Scientist: The target is a plasmid stabilization protein from Alphaproteobacteria: MPRILRRPLFVEDLYATWTFIASDNESAANHLLSELEDRYRMLAELPQLGTRRFNRYPSLRLFPFRRYLIIYQPLDTGDGIELIRLLHAARDYRRFFDD

The starting binder is an antibody Fv: VH: QVQLVQSGAEVKKPGSSVKVSCKASGYIIDDLNISWVRQAPGQGLEYLGIIYLIYDFTNYNEKFKGRVTITADKSTSTAYMELSSLRSEDTAVYYCARLLVSSDEDSTDSAVWGQGTMVTVSS VL: DVVMTQSPLSLPVTLGQPASISCRSSQSVLTIQGMKMFYWFQQRPGQSPRRLIYEASNRDSGVPDRFSGSGSGTDFTLKISRVEAEDVGVYYCMQFKKTSPTFGQGTKLEIK

In silico complex, binder last:
Amino acid sequence: MPRILRRPLFVEDLYATWTFIASDNESAANHLLSELEDRYRMLAELPQLGTRRFNRYPSLRLFPFRRYLIIYQPLDTGDGIELIRLLHAARDYRRFFDD
Amino acid sequence: QVQLVQSGAEVKKPGSSVKVSCKASGYIIDDLNISWVRQAPGQGLEYLGIIYLIYDFTNYNEKFKGRVTITADKSTSTAYMELSSLRSEDTAVYYCARLLVSSDEDSTDSAVWGQGTMVTVSS
Amino acid sequence: DVVMTQSPLSLPVTLGQPASISCRSSQSVLTIQGMKMFYWFQQRPGQSPRRLIYEASNRDSGVPDRFSGSGSGTDFTLKISRVEAEDVGVYYCMQFKKTSPTFGQGTKLEIK
């Protein structure tokens, strides 16, 4: 099974995302997280699917999903991914990476 | 490392409001989720609410029924909690805290509590 | 609301002996992708609380390995394998579900 590692900030992004949606509809929040997990598994099998968009961080890849961006990188070992951030697509994600 | 520094103690009359500040340092505040918790003298901890700065989204304990307002000023890295229509039972130490962060040995991220702000409500 | 019920509320312990604190939730604790939204905090006399355990079983940095957390669903436990003098204080469990995080009532640990 490919490995899926999660940075601490990704975990906080995930909690914030779940809580934001669940404040209106808990079932929808749970469903979104389930679909996100399916996307992590897909990306772990095919780490190159995301687009490289970060000149200062050439290993980082961006994968859009619904209103969100999954920011991740392939593991150096080639057997999975590291999840970096989960951001809303309307945000300027570059300010989090392009100093 | 994140540090949370709160404003000083306050004495308030019933019916008034109090606004406690919580200044974060060590990280860009946009990455932080700031919780507010209070503790009445000799009592346990009571959760007030949280601001998720990445979404500009706040979530409150229903018990306070619109009396609590949590905001932030990203330019000063400061979160605020305002409690209105104060009653004597609101006398407590008020804490801001970063509570939900995962932590490991390789991470500089950690849970942290402010030093607390005593709010005394009396006539 | 989710009610967190701690037991015992008062825990006198002899130095060097084990201690165990139970926390029961009125509803299953939220689990997000295997991560349980359940936490333990310690408050020493006159101090702000500090987090000991996150996600039910992970020790925070700087927390001694004599502390361990376990549990799932509605039943959680904090154990101290050998109580030391600096462990005196009040211990709180907390769950984070939806929009209404709640703390347990607290367990006062003291040396007898």

Where do they meet?

Colleague: Mostly along the target's helix from P8 to S23, with its aromatic Y15, W18 and F20, and at a basic patch of R85, R91 and R95. Numbering is sequential along each chain, rather than by an antibody scheme. All structures and binding effects here are computed, not measured.

Scientist: What does heavy F to V at position 57 do?

Colleague: It is predicted to be strongly deleterious. In CDR-H2, F57 lies against target T19, F20 and S23. Valine probably cannot cover that surface, though the mutant has no reliable modelled pose to inspect.

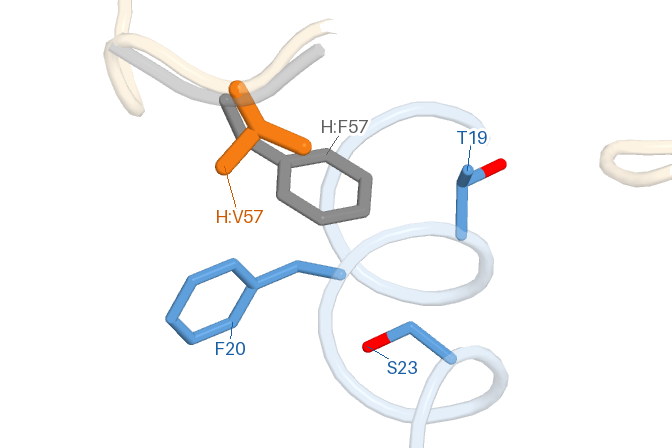
Heavy F to V at position 57 by target T19, F20 and S23, with the old side chain gray, the new orange and the target blue. Each close-up shows one of several predicted models, with close polar atoms joined by dashes; only those that persist from model to model count as bonds in the text.

Scientist: And light I to L at position 32 with light K to S at position 97?

Colleague: That mutant ranks higher and becomes the template, the design that receives further changes. In CDR-L1, leucine keeps isoleucine's hydrophobic partners, target Y15, W18 and L33. In CDR-L3, position 97 goes from grazing target E26 to grazing W18. Light K98 now reaches target E26, and heavy D104 meets target P8. Neither change can be credited alone.

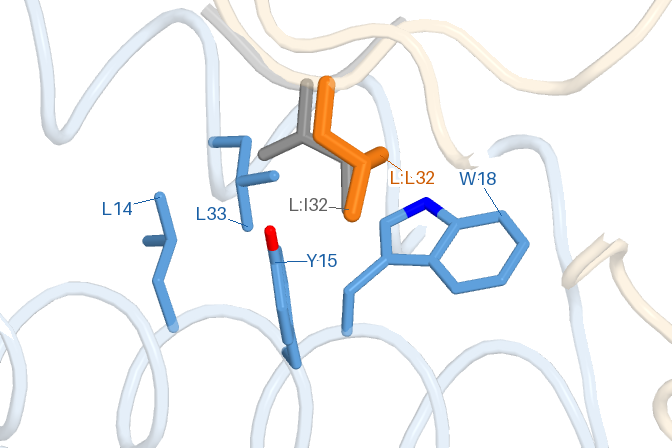
Light I to L at position 32 among target Y15, W18 and L33.

Scientist: What about heavy Y to L at position 52, light Q to N at position 33 and light P to H at position 101?

Colleague: The predicted effect is positive, and all three enter the template. Light N33 keeps glutamine's contacts with target L14 and the L33 backbone, and adds hydrogen bonds to target E37 and Y40. Heavy position 52 still rests on target A16 and T19, while light 101 has no lasting contact either way. The shorter amide may fit better, but its effect isn't isolated.

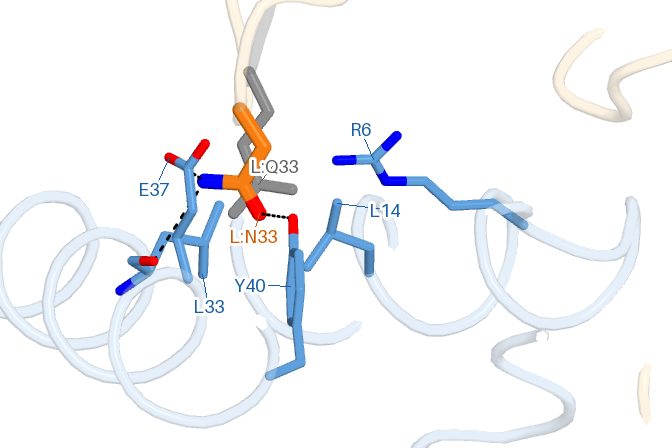
Light Q to N at position 33 near target L14, L33, E37 and Y40.

Scientist: Light M to I at position 35?

Colleague: It is predicted to be neutral, so methionine stays. The branched isoleucine still touches target V11 but no longer reaches R6, and some heavy contacts with target P8 and E12 disappear without evident cost.

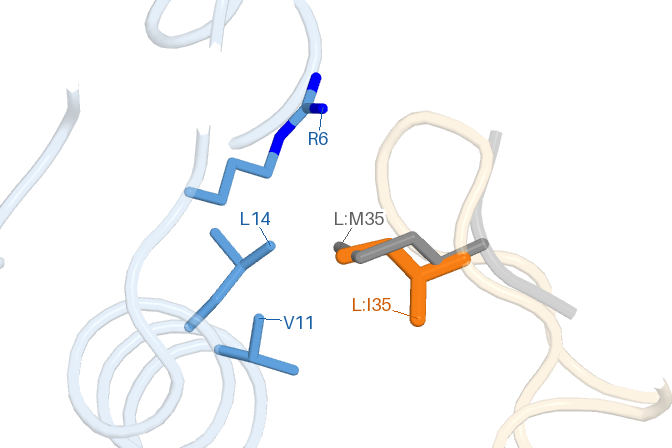
Light M to I at position 35 beside target R6 and V11.

Scientist: How does heavy L to Y at position 32 fare?

Colleague: It gives a better predicted binder, the new template. In CDR-H1, leucine only skims target E12, whereas tyrosine lies against target L9. CDR-H3 contacts shift too: heavy V101 gains target V11 and a backbone hydrogen bond to E12, heavy L100 trades target Y15 for E12, and heavy R98 loses its E12 salt bridge. The benefit may come from both the ring and this rearrangement.

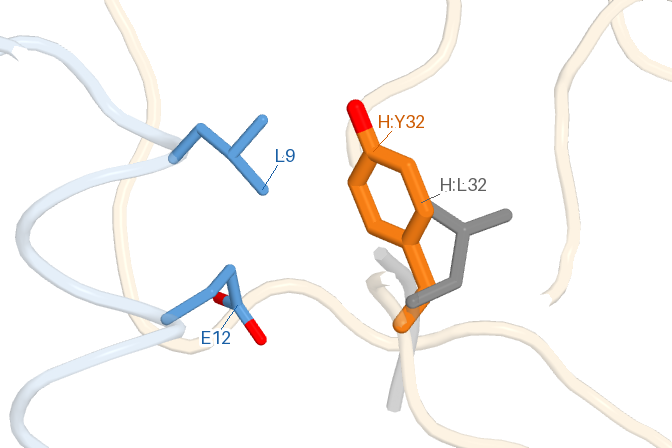
Heavy L to Y at position 32 with target L9 and E12.

Scientist: And light F to L at position 96?

Colleague: It ranks level with the template, which keeps phenylalanine. Either CDR-L3 side chain contacts target Y15, suggesting that a ring is optional here.

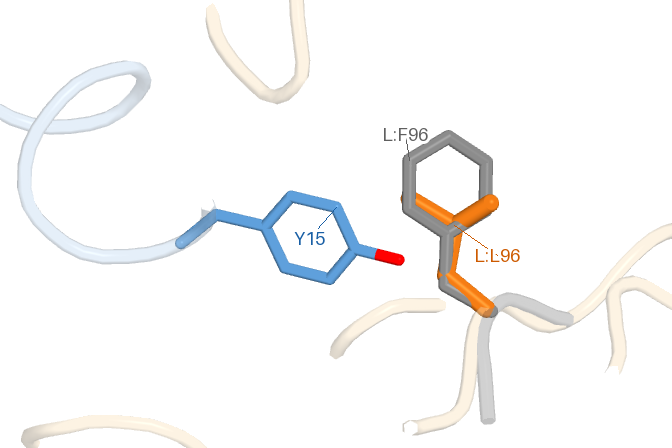
Light F to L at position 96 beside target Y15.

Scientist: What if that change comes with heavy S to T at position 110?

Colleague: The prediction is again neutral, and neither is kept. Light L96 still meets target Y15, and neither serine nor threonine at heavy 110 engages the target consistently.

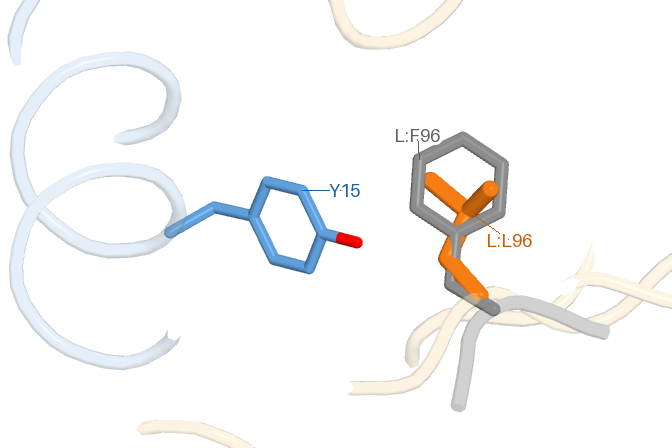
Light F to L at position 96 in the double mutant, with target Y15.

Scientist: Take three heavy changes: D to N at position 31, L to K at position 100 and S to N at position 102.

Colleague: Together they rank about the same, so the template stands. Heavy 31 exchanges its salt bridge with target R85 for a hydrogen bond, and contact with target F96 for L9. Heavy 100 and 102 stay on target E12 and V11, respectively. Gains and losses could be cancelling.

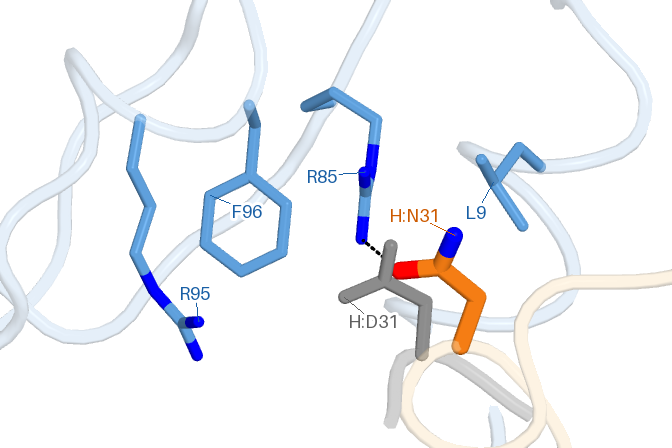
Heavy D to N at position 31 among target L9, R85 and F96.

Scientist: Heavy S to R at position 103?

Colleague: The predicted effect is negligible, and serine stays. Despite its length and charge, arginine just brushes target P8, as serine does.

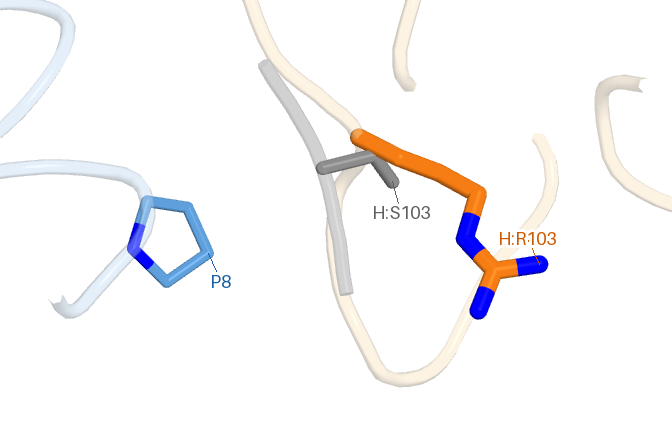
Heavy S to R at position 103 near target P8.

Scientist: What happens with heavy Y to I at position 55?

Colleague: The mutant ranks far lower. In CDR-H2, Y55 covers target A16, T17 and F20 and hydrogen bonds to T17. Isoleucine retains A16 and F20 but loses T17 entirely, so tyrosine's reach and hydroxyl probably matter.

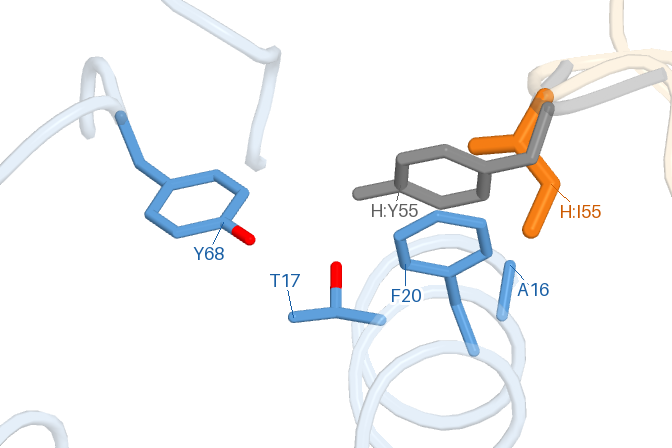
Heavy Y to I at position 55 by target A16, T17 and F20.

Scientist: And heavy D to Y at position 31, heavy Y to L at position 55 and light F to Y at position 96?

Colleague: The predicted effect is strongly negative. Heavy 31 loses its salt bridge to target R85, and heavy L55, like isoleucine, misses target T17. Light 96 leaves target Y15 for W18 and T19, hydrogen bonding to the latter. Losing T17 is a plausible cause, but any of the three may contribute.

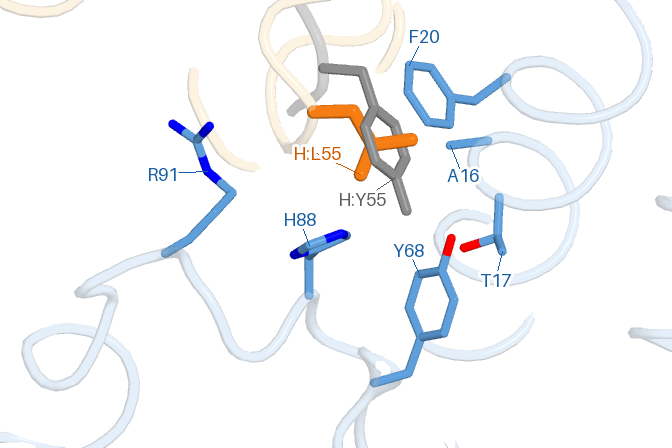
Heavy Y to L at position 55 by target A16, T17 and F20.

Scientist: How about heavy Y to F at position 32, L to Y at position 52 and F to I at position 57?

Colleague: That is a poorer predicted binder. Without the hydroxyl, heavy 32 no longer holds against target L9. Heavy 52 moves from target A16 and T19 to Y15, and heavy I57 keeps target F20 but loses S23. Their effects can't be separated.

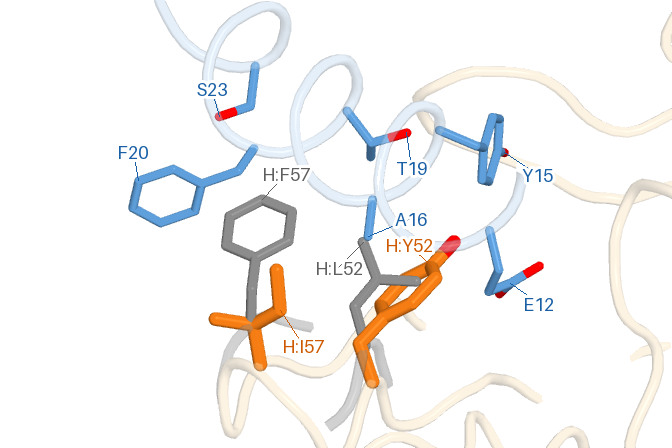
Heavy L to Y at position 52 and F to I at position 57 along target Y15, A16, T19, F20 and S23.

Scientist: Heavy F to S at position 57 with light M to W at position 35?

Colleague: The pair is predicted to be deleterious. Light W35 adds target R6 and L14 to the V11 contact, but heavy S57 loses target S23, and heavy L52 loses target A16. Removing the F57 ring again looks costly, though the contacts don't establish why valine alone fares worse.

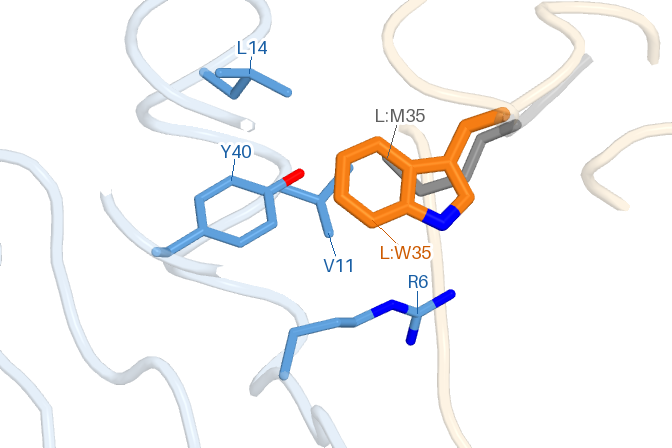
Light M to W at position 35 near target R6, V11 and L14.

Scientist: What of heavy Y to M at position 32, light L to V at position 32 and light F to M at position 96?

Colleague: It ranks much lower than the template. Heavy M32 loses target L9 and only skims E12. The shorter light V32 keeps target L33 but loses Y15 and W18, and light M96 also leaves Y15. Uncovering those aromatics probably contributes.

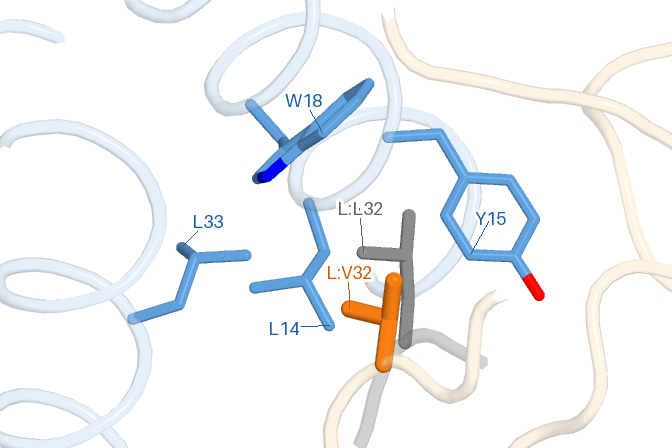
Light L to V at position 32 among target Y15, W18 and L33.

Scientist: And heavy S to G at position 103?

Colleague: It is predicted to be neutral and isn't kept. Glycine, like serine and arginine, hardly meets target P8, suggesting a tolerant edge position.

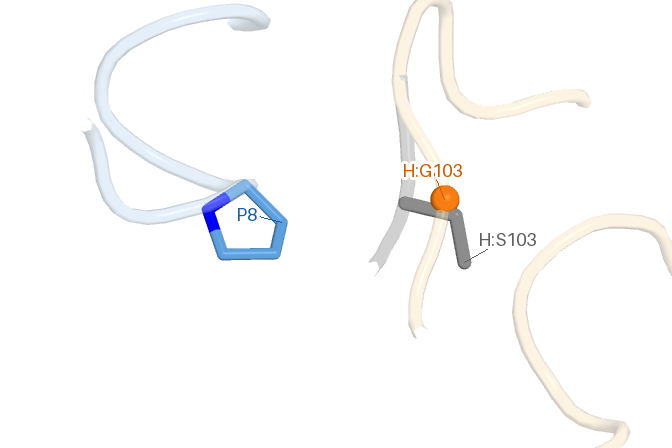
Heavy S to G at position 103 near target P8.

Scientist: Which design ranks highest overall?

Colleague: The template carrying heavy Y32 and L52 with light L32, N33, S97 and H101. It ranks far above the start, with moderate confidence in its predicted interface: VH: QVQLVQSGAEVKKPGSSVKVSCKASGYIIDDYNISWVRQAPGQGLEYLGIILLIYDFTNYNEKFKGRVTITADKSTSTAYMELSSLRSEDTAVYYCARLLVSSDEDSTDSAVWGQGTMVTVSS VL: DVVMTQSPLSLPVTLGQPASISCRSSQSVLTLNGMKMFYWFQQRPGQSPRRLIYEASNRDSGVPDRFSGSGSGTDFTLKISRVEAEDVGVYYCMQFSKTSHTFGQGTKLEIK

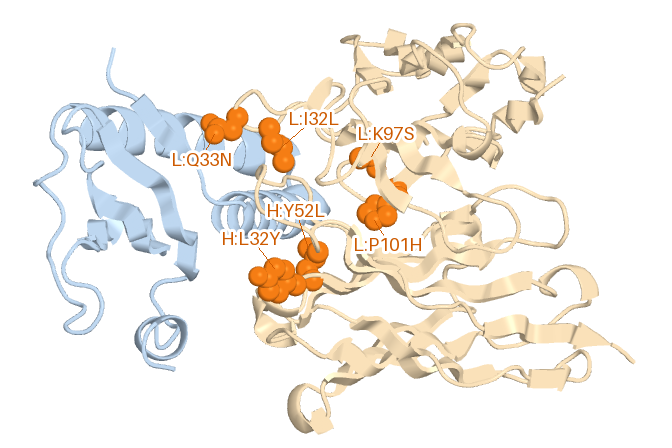
The whole final complex, with the target pale blue, the binder pale orange and side chains that differ from the start as orange spheres.

Scientist: So what does this target want from a binder?

Colleague: The predictions favor aromatics along its helix: heavy Y32 against target L9, heavy Y55 hydrogen bonding to target T17, and heavy F57 across target F20 and S23. Evidence from combined changes also favors leucine at light 32, against target Y15, W18 and L33, and a short amide at light 33, near target Y40. Heavy 103 tolerates very different side chains, light 35 accepts isoleucine and light 96 accepts leucine. The predictions argue against smaller, nonaromatic residues at heavy 55 and 57, and against combinations that uncover target Y15 and W18.